# Substitutions in a nanobody against streptococcal 8-oxo-dGTP diphosphatase

Target, 8-oxo-dGTP diphosphatase from Streptococcus: MSKNHFKLYAAVFPIIQDQNGNILLHRRQNTGYMDGFWDLAGTGHIDPNETATEALIRECQEELGIEIQAEALELIHTVHRTGQEDDFPYIYLYFKVSDFNGKPQIMEEKKNAELVWFAPDHLPDLMIEDRKIAILKALAGTIYQEWRT

Starting nanobody, numbered sequentially along the chain: DVQLVESGGGLVQPGGSLRLSCAYSGSGYKIEIIDWYRQAPGKERELVAGIFFGSPGYADSTNYADSVKGRFTISRDSAKNTVYLQMNSLKPEDTAVYYCNAVAAPGVRVGQYWGQGTQVTVSS

Predicted complex (target, then binder):
């Protein structure tokens, strides 16, 4: 059976909220991408033979030291990002995290400068733009977006 | 309280132009995303164009539905708290009620806020 279909990358993005609705963000450093900017923590690519929820659980454990049960995850927003030239296309999967064990902390200090809770109406100005748009629309109930770059 | 007031709709011939305005207010609330949606009779509401407000010193970001790309332009005048939708080369299929939408978080809950809509009719 020959399967020669279009392929794209997939990444997972946890929207972690406290009891007051504040969103957990980290400030990037020494990553080579948008350093100094605020971003969602616990993000990453889906590895081979991994489901999206398995990837999210792994990334959150590795970056934040927290344990998440699959039942605590709800997919609330998806972005199909189509690229041009050297910019590969992606499916971005945003999950709401309703519960977790442990206290979020910086596990990769060289790549993460700060870990802070922000209210949705006071997200930082120096935040990755695509992430801020996606978070706000996701929490407002928009389930799907398409971006052309 | 988030308030959105649309204006500029009307009757126009195919090939014509209209400019819609969305005056937005929300004292004490940060409004960073304004979208235009439209709904034709018997159809679902669909996104037409969106604008994300850039921070001071940064450009705004815009996006468009494929069906209007190249014909419609979204823009804003921050001094007037107004977002515009310039609609050129209008077609009968652009006939719809056009709604302004804001995403905002007055308090802790993020929500969508809608204007009452303005009718656009493209007919010969």
């Amino acid at each position: 059976m020959s399967k020669n279909h279009f392929k794209l990358y997939a990444a997972v993005f946890p929207i972690i909220q406290d009891q007051n609705g504040n969103i957990l963000l980290h400030r990037r450093q020494n990553t080579g991408y948008m350093d100094g900017f605020w971003d969602l923590a616990g993000t990453g690519h889906i590895d081979p033979n991994e489901t999206a929820t398995e990837a999210l659980i792994r990334e959150c454990q590795e970056e934040l030291g927290i344990e998440i049960q699959a039942e605590a995850l709800e997919l609330i927003h998806t972005v199909h990002r189509t690229g041009q030239e050297d910019d590969f296309p992606y499916i971005y999967l945003y999950f709401k995290v309703s519960d977790f064990n442990g206290k979020p902390q910086i596990m990769e200090e060289k790549k993460n400068a700060e870990l802070v809770w922000f209210a949705p109406d006071h997200l930082p100005d120096l935040m990755i733009e695509d992430r801020k748009i996606a978070i706000l629309k996701a929490l407002a109930g928009t389930i799907y977006q398409e971006w052309r770059t | 309280d988030v308030q959105l007031v649309e204006s500029g709709g009307g009757l126009v011939q195919p090939g014509g132009s209209l400019r819609l305005s969305c005056a937005y207010s929300g004292s004490g609330y940060k409004i960073e995303i304004i979208d235009w949606y439209r709904q034709a009779p018997g159809k679902e509401r669909e996104l037409v164009a969106g604008i994300f407000f850039g921070s001071p010193g940064y450009a705004d970001s815009t996006n468009y539905a494929d069906s209007v790309k190249g014909r419609f332009t979204i823009s804003r005048d921050s001094a007037k708290n107004t977002v515009y939708l310039q609609m050129n080369s209008l077609k009968p299929e652009d006939t719809a009620v056009y709604y302004c939408n804001a995403v905002a978080a007055p308090g802790v809950r993020v929500g969508q806020y809608w204007g009452q809509g303005t009718q656009v009719t493209v007919s010969s």

All structures and changes in binding described here are computational predictions, and none has been checked by experiment.

## CDR1, CDR3 and the target helix around L136

The first mutant is E32→Y/V103→L/V110→A/G111→T. In the starting binder, E32 forms a salt bridge with target K132, V103 rests on target L136, V110 lies against target P120, L136, L139 and A140, and G111 grazes A140. The combination is predicted to be very harmful. No reliable complex is modelled, so contacts cannot show which substitution is responsible.

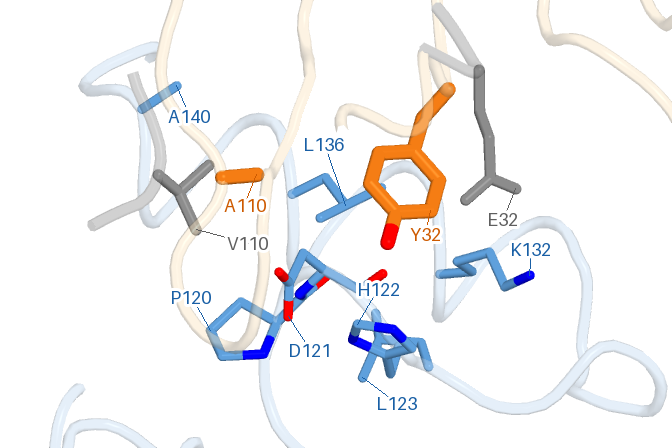
V110→A and E32→Y are overlaid on the earlier pose near target P120, K132, L136 and A140, with old side chains gray, new ones orange and target residues blue. The close-ups each come from a single predicted structure, whose polar contacts are dashed; only those that persist from model to model count as bonds in the text.

E32→Y alone replaces the glutamate paired with target K132. It is predicted to be helpful and becomes the running best. Y32 hydrogen-bonds to the target backbone at P120 and L123 and lies against L123, K132 and L136. Binder K30 moves from target D125 to D121, and binder G107 gains hydrogen bonds to D121. A ring anchored by its hydroxyl apparently outweighs the lost salt bridges, which suggests that the first mutant's problem involves its CDR3 substitutions.

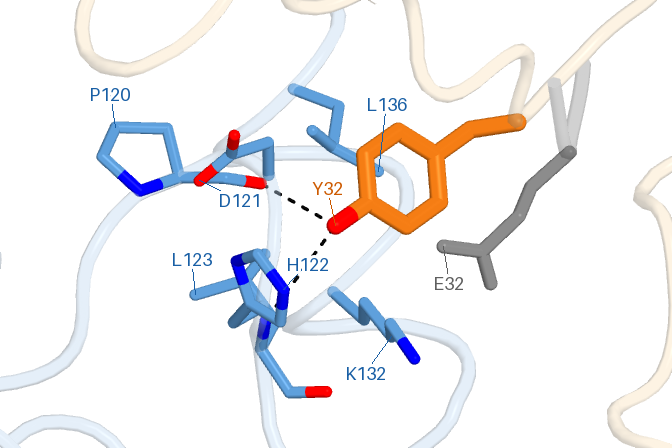
E32→Y is shown among target P120, L123, K132 and L136.

Y32→V/D35→Y/S55→M/V108→G alters that tyrosine, the D35 salt bridge to target K137, the S55 hydrogen bond to target D125, and the V108 contacts with target N20 and P120. This mutant is predicted to be strongly harmful. It cannot be placed with confidence; valine's lack of both ring and hydroxyl is one possible cause.

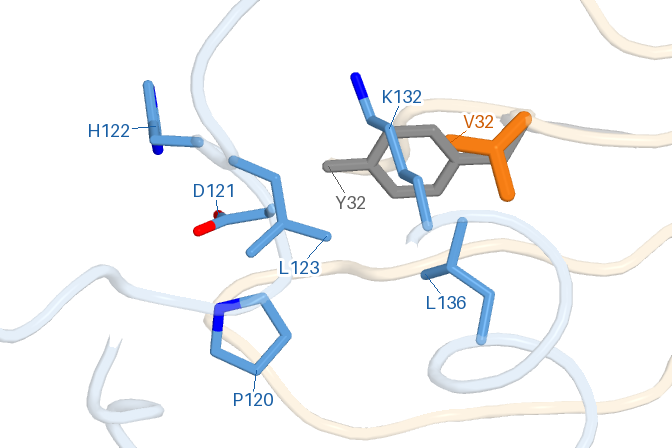
Y32→V is overlaid on the earlier pose beside target P120, L123, K132 and L136.

In K30→R/Y58→W/V103→K, the old K30 touches target D121, Y58 brushes target L126, and V103 meets target L136. The prediction is that the set is very harmful. Its binding mode is uncertain, though a lysine charge beside a leucine could be costly.

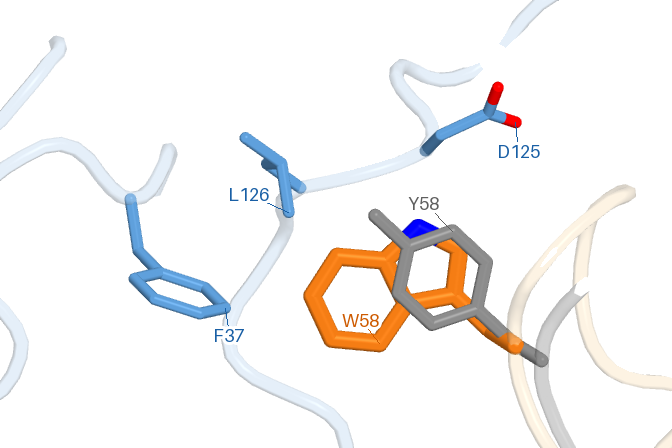
Y58→W is superimposed on the earlier pose near target F37, D125 and L126.

K30→S/G107→E/V110→A changes two binder residues contacting target D121, along with the valine against target P120, L136, L139 and A140. It too is predicted to be very harmful, with no dependable structure. Alanine may cover the nonpolar patch poorly, and glutamate may be repelled by D121.

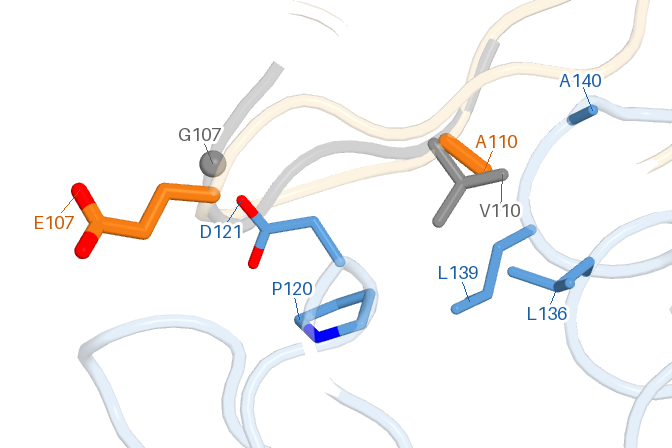
V110→A and G107→E appear with target P120, D121, L136, L139 and A140.

Y32→R/I33→Q/V103→I replaces the tyrosine bonded to the target backbone, the isoleucine against target K137 and the valine on target L136. Together these are predicted to be severely harmful. No trustworthy pose emerges, but making CDR1 more polar plausibly weakens its fit against the helix.

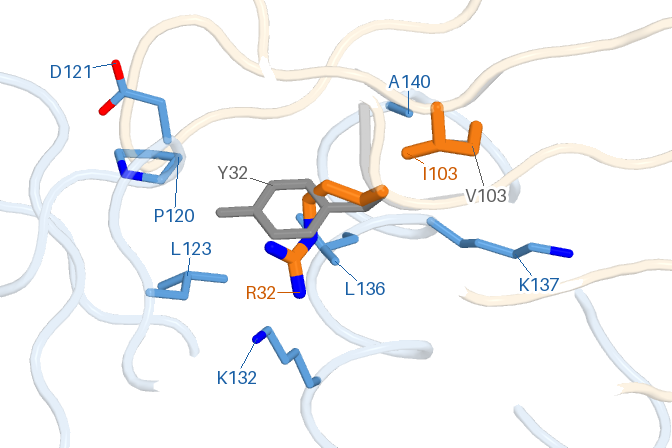
Y32→R and V103→I are overlaid on the earlier pose near target L123, K132, L136 and K137.

## CDR2 and the surface around D125 and E129

The next mutant is F52→Y/V103→D/Q112→G. Binder F52 lies against target E129, K132 and I133, V103 touches target L136, and Q112 hydrogen-bonds to target T142 and the A140 backbone. The result is predicted to be very harmful, and the complex is unresolved. Charge at position 103 is again a suspect, although it is not tested alone.

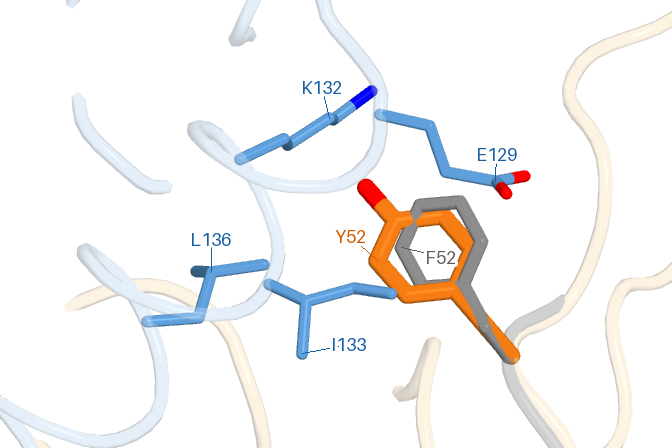
F52→Y is superimposed on the earlier pose beside target E129, K132, I133 and L136.

S55→D replaces a serine that hydrogen-bonds to target D125. It is predicted to be harmless, performing about like the running best, and is not kept. D55 forms a salt bridge with target K132 but sits near the negative D125, while binder Y32 loses its bond to target L123. Gains and losses appear to cancel.

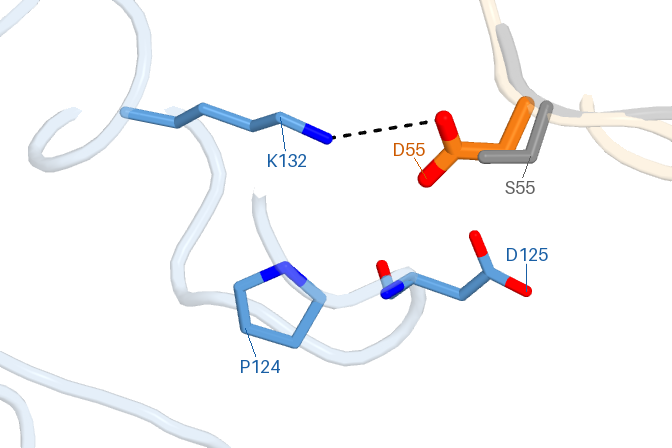
S55→D is shown with target P124, D125 and K132.

In G54→Q/S55→G/Q112→F, G54 has no stable target contact, S55 bonds to target D125, and Q112 bonds to target A140 and T142. The mutant is predicted to be harmful. Q54 gains a hydrogen bond to target E129, but G55 hardly reaches D125, and F112 lies on target A140, G141 and T142 without hydrogen bonding. The lost bonds probably outweigh the new one.

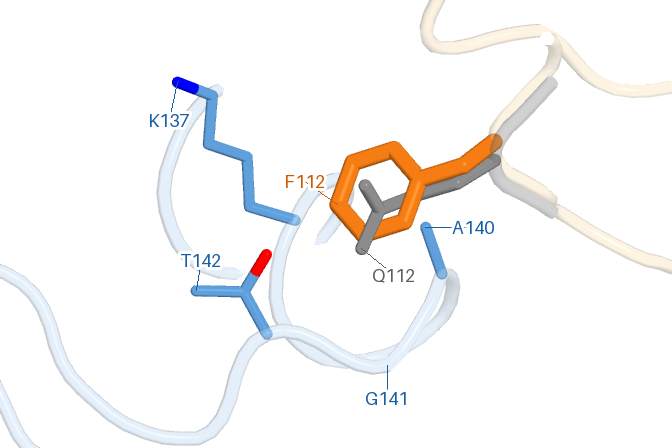
Q112→F is shown beside target K137, A140, G141 and T142.

K30→R/F52→L/G107→N changes the lysine and glycine at target D121 and the phenylalanine against target E129, K132 and I133. Predicted to be helpful, it becomes the running best. R30 adds a hydrogen bond to the D121 backbone despite lying near the positive K132, L52 keeps the same partners, and N107 loses the glycine's bonds. Binder Y32 and S55 gain hydrogen bonds to target H122 and D125, respectively. The new bonds may explain the gain, but no single substitution can be credited.

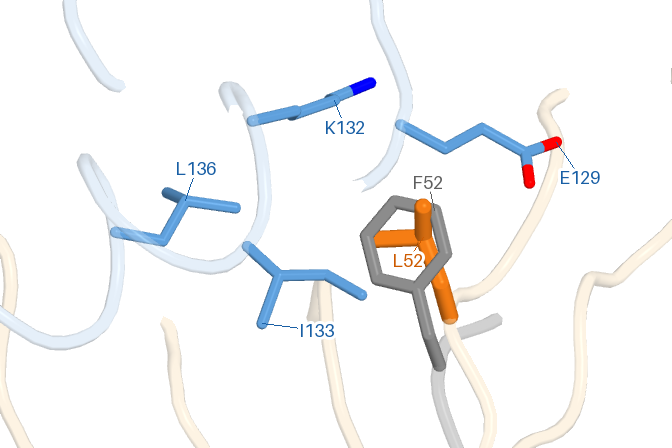
F52→L is shown against target E129, K132, I133 and L136.

R30→K/L52→F/S55→G reverts the arginine bonded to target D121 and the leucine on the helix, and removes the serine bonded to target D125. This is predicted to be harmful. K30 loses the backbone bond, G55 only grazes D125, and F52 keeps the same partners. Both mutants containing S55→G fare worse, which suggests, without proving, that the D125 contact matters.

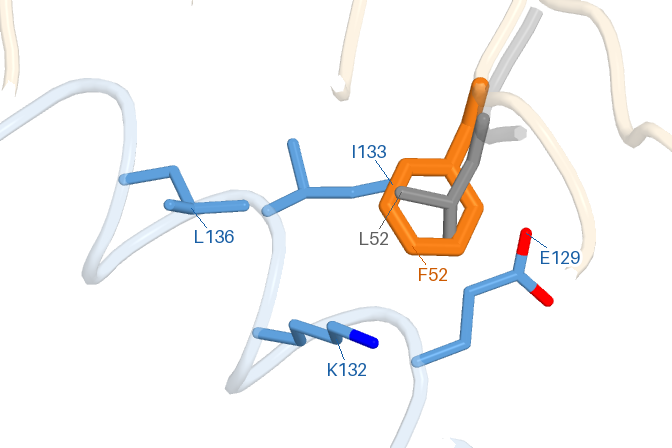
L52→F is shown against target E129, K132, I133 and L136.

## The P120–D125 loop and the neighboring helix

I33→T/G54→H/V103→W alters I33, which touches target I133, L136 and K137, G54, which skims target D125, and V103, on L136. The combination is predicted to be very harmful. Without a reliable model, crowding by tryptophan and reduced nonpolar contact from threonine remain conjectures.

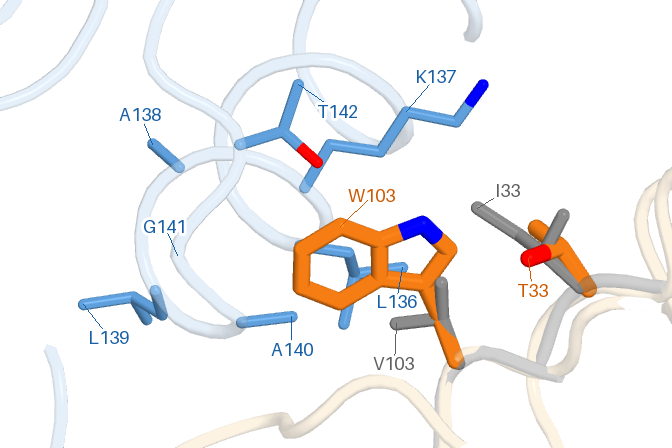
I33→T and V103→W are overlaid on the earlier pose along target L136 to T142.

D35→N/S55→K/V110→Y replaces the binder's partners for target K137, for target D125, and for the L136, L139 and A140 patch, respectively. It is also predicted to be strongly harmful and yields no convincing complex. Asparagine cannot preserve the salt bridge, and tyrosine may be too large for the valine's site.

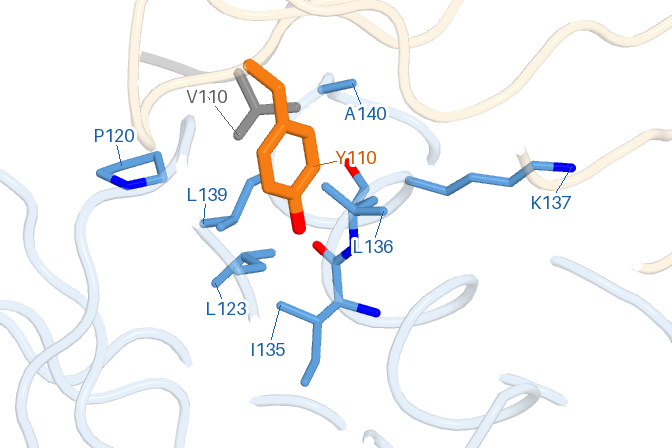
V110→Y is superimposed on the earlier pose near target P120, L136, L139 and A140.

In Y32→W/G54→R/P106→R/N107→G, the old Y32 bonds to the target backbone at P120, H122 and L123. The others make only glancing contact: G54 with target D125, P106 with D121, and N107 with P120 and D121. The mutant is predicted to be helpful and becomes the running best. W32 keeps the P120 bond and lies against target D121, H122, L123, K132 and L136. R54 forms a salt bridge with target E129, G107 recovers its D121 bonds, and R106 remains peripheral. The broader ring, the charge pair and glycine's backbone freedom may all contribute.

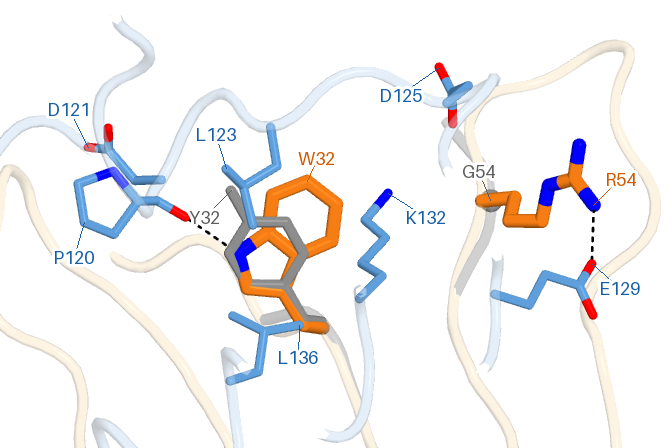
Y32→W and G54→R appear with target P120, L123, D125, E129, K132 and L136.

W32→Y/I33→Q/V108→M/V110→W changes the ring between target loop and helix, the isoleucine on that helix, V108 against target N20, G21 and P120, and V110 on the nonpolar patch. The set is predicted to be very harmful, and its placement is uncertain. Since tyrosine serves well at position 32 in earlier designs, the other substitutions are likelier causes.

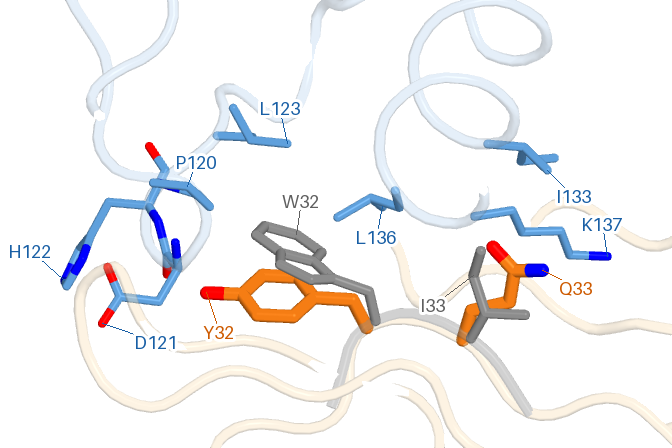
W32→Y and I33→Q are overlaid on the earlier pose near target P120, L123, I133, L136 and K137.

V110→R alone replaces the valine against target P120, L136, L139 and A140. This single substitution is predicted to be very harmful. R110 still touches P120 and L139 but loses L136 and A140, and binder W32 loses its P120 hydrogen bond. A long, charged side chain seems to fit this patch badly and to disturb the neighboring anchor.

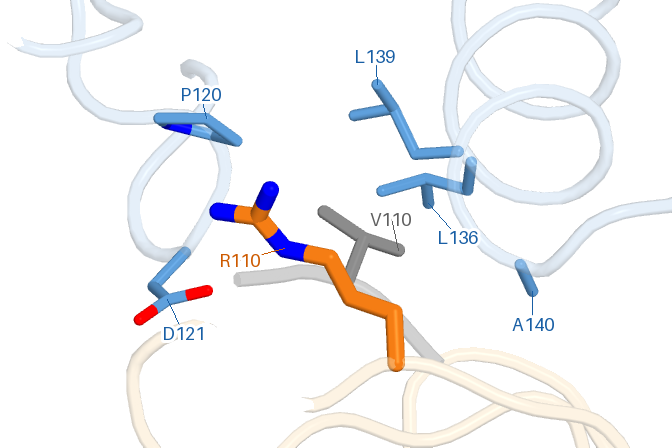
V110→R is shown with target P120, D121, L136, L139 and A140.

I33→K/L52→V/R106→P/G107→R alters two nonpolar binder residues around target I133, the arginine grazing target D121 and the glycine bonded to D121. The mutant is predicted to be severely harmful. No firm pose is available to explain this, although burying a lysine and restricting the CDR3 backbone are both plausible costs.

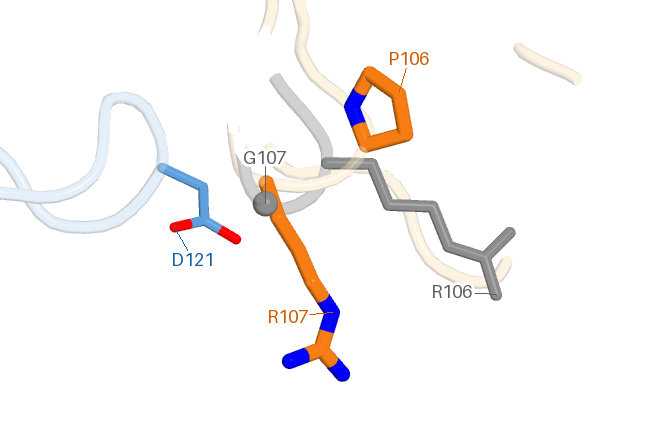
G107→R and R106→P are superimposed on the earlier pose beside target D121.

## The interface as a whole

The best design overall carries K30→R/E32→W/F52→L/G54→R/P106→R and is predicted to bind far better than the starting nanobody, with a confidently modelled interface.

Final sequence: DVQLVESGGGLVQPGGSLRLSCAYSGSGYRIWIIDWYRQAPGKERELVAGILFRSPGYADSTNYADSVKGRFTISRDSAKNTVYLQMNSLKPEDTAVYYCNAVAARGVRVGQYWGQGTQVTVSS

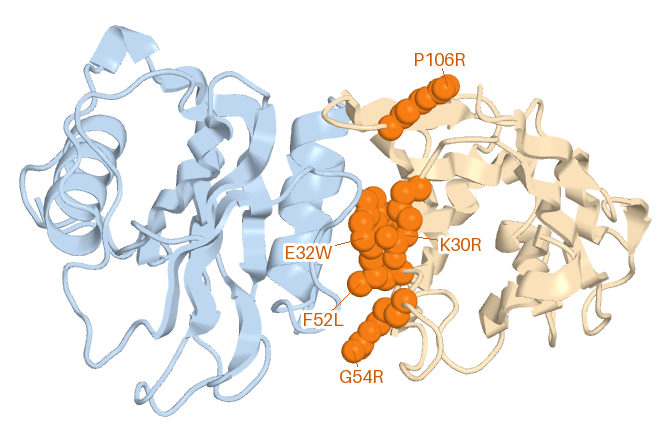
The final complex is shown with the target pale blue, the binder pale orange and the side chains that differ from the start as orange spheres.

The predictions favor an aromatic residue at binder position 32 that can donate a hydrogen bond to the target's P120 loop while lying against L123, K132 and L136. They also favor a compact nonpolar valine at 110, facing target P120, L136, L139 and A140. Both preferences have support from single substitutions.

The remaining evidence comes mostly from combined substitutions and is less certain. It favors nonpolar binder residues I33, L52 and V103 along the target helix, with V108 near target P120. Around these, the favored polar pairs are binder D35 with target K137, R54 with E129, S55 with D125, Q112 with T142, and both R30 and the G107 backbone with D121. The predictions argue against polar or charged residues at 33, charge or added bulk at 103, glycine at 55, and shrinking, enlarging or charging the valine at 110.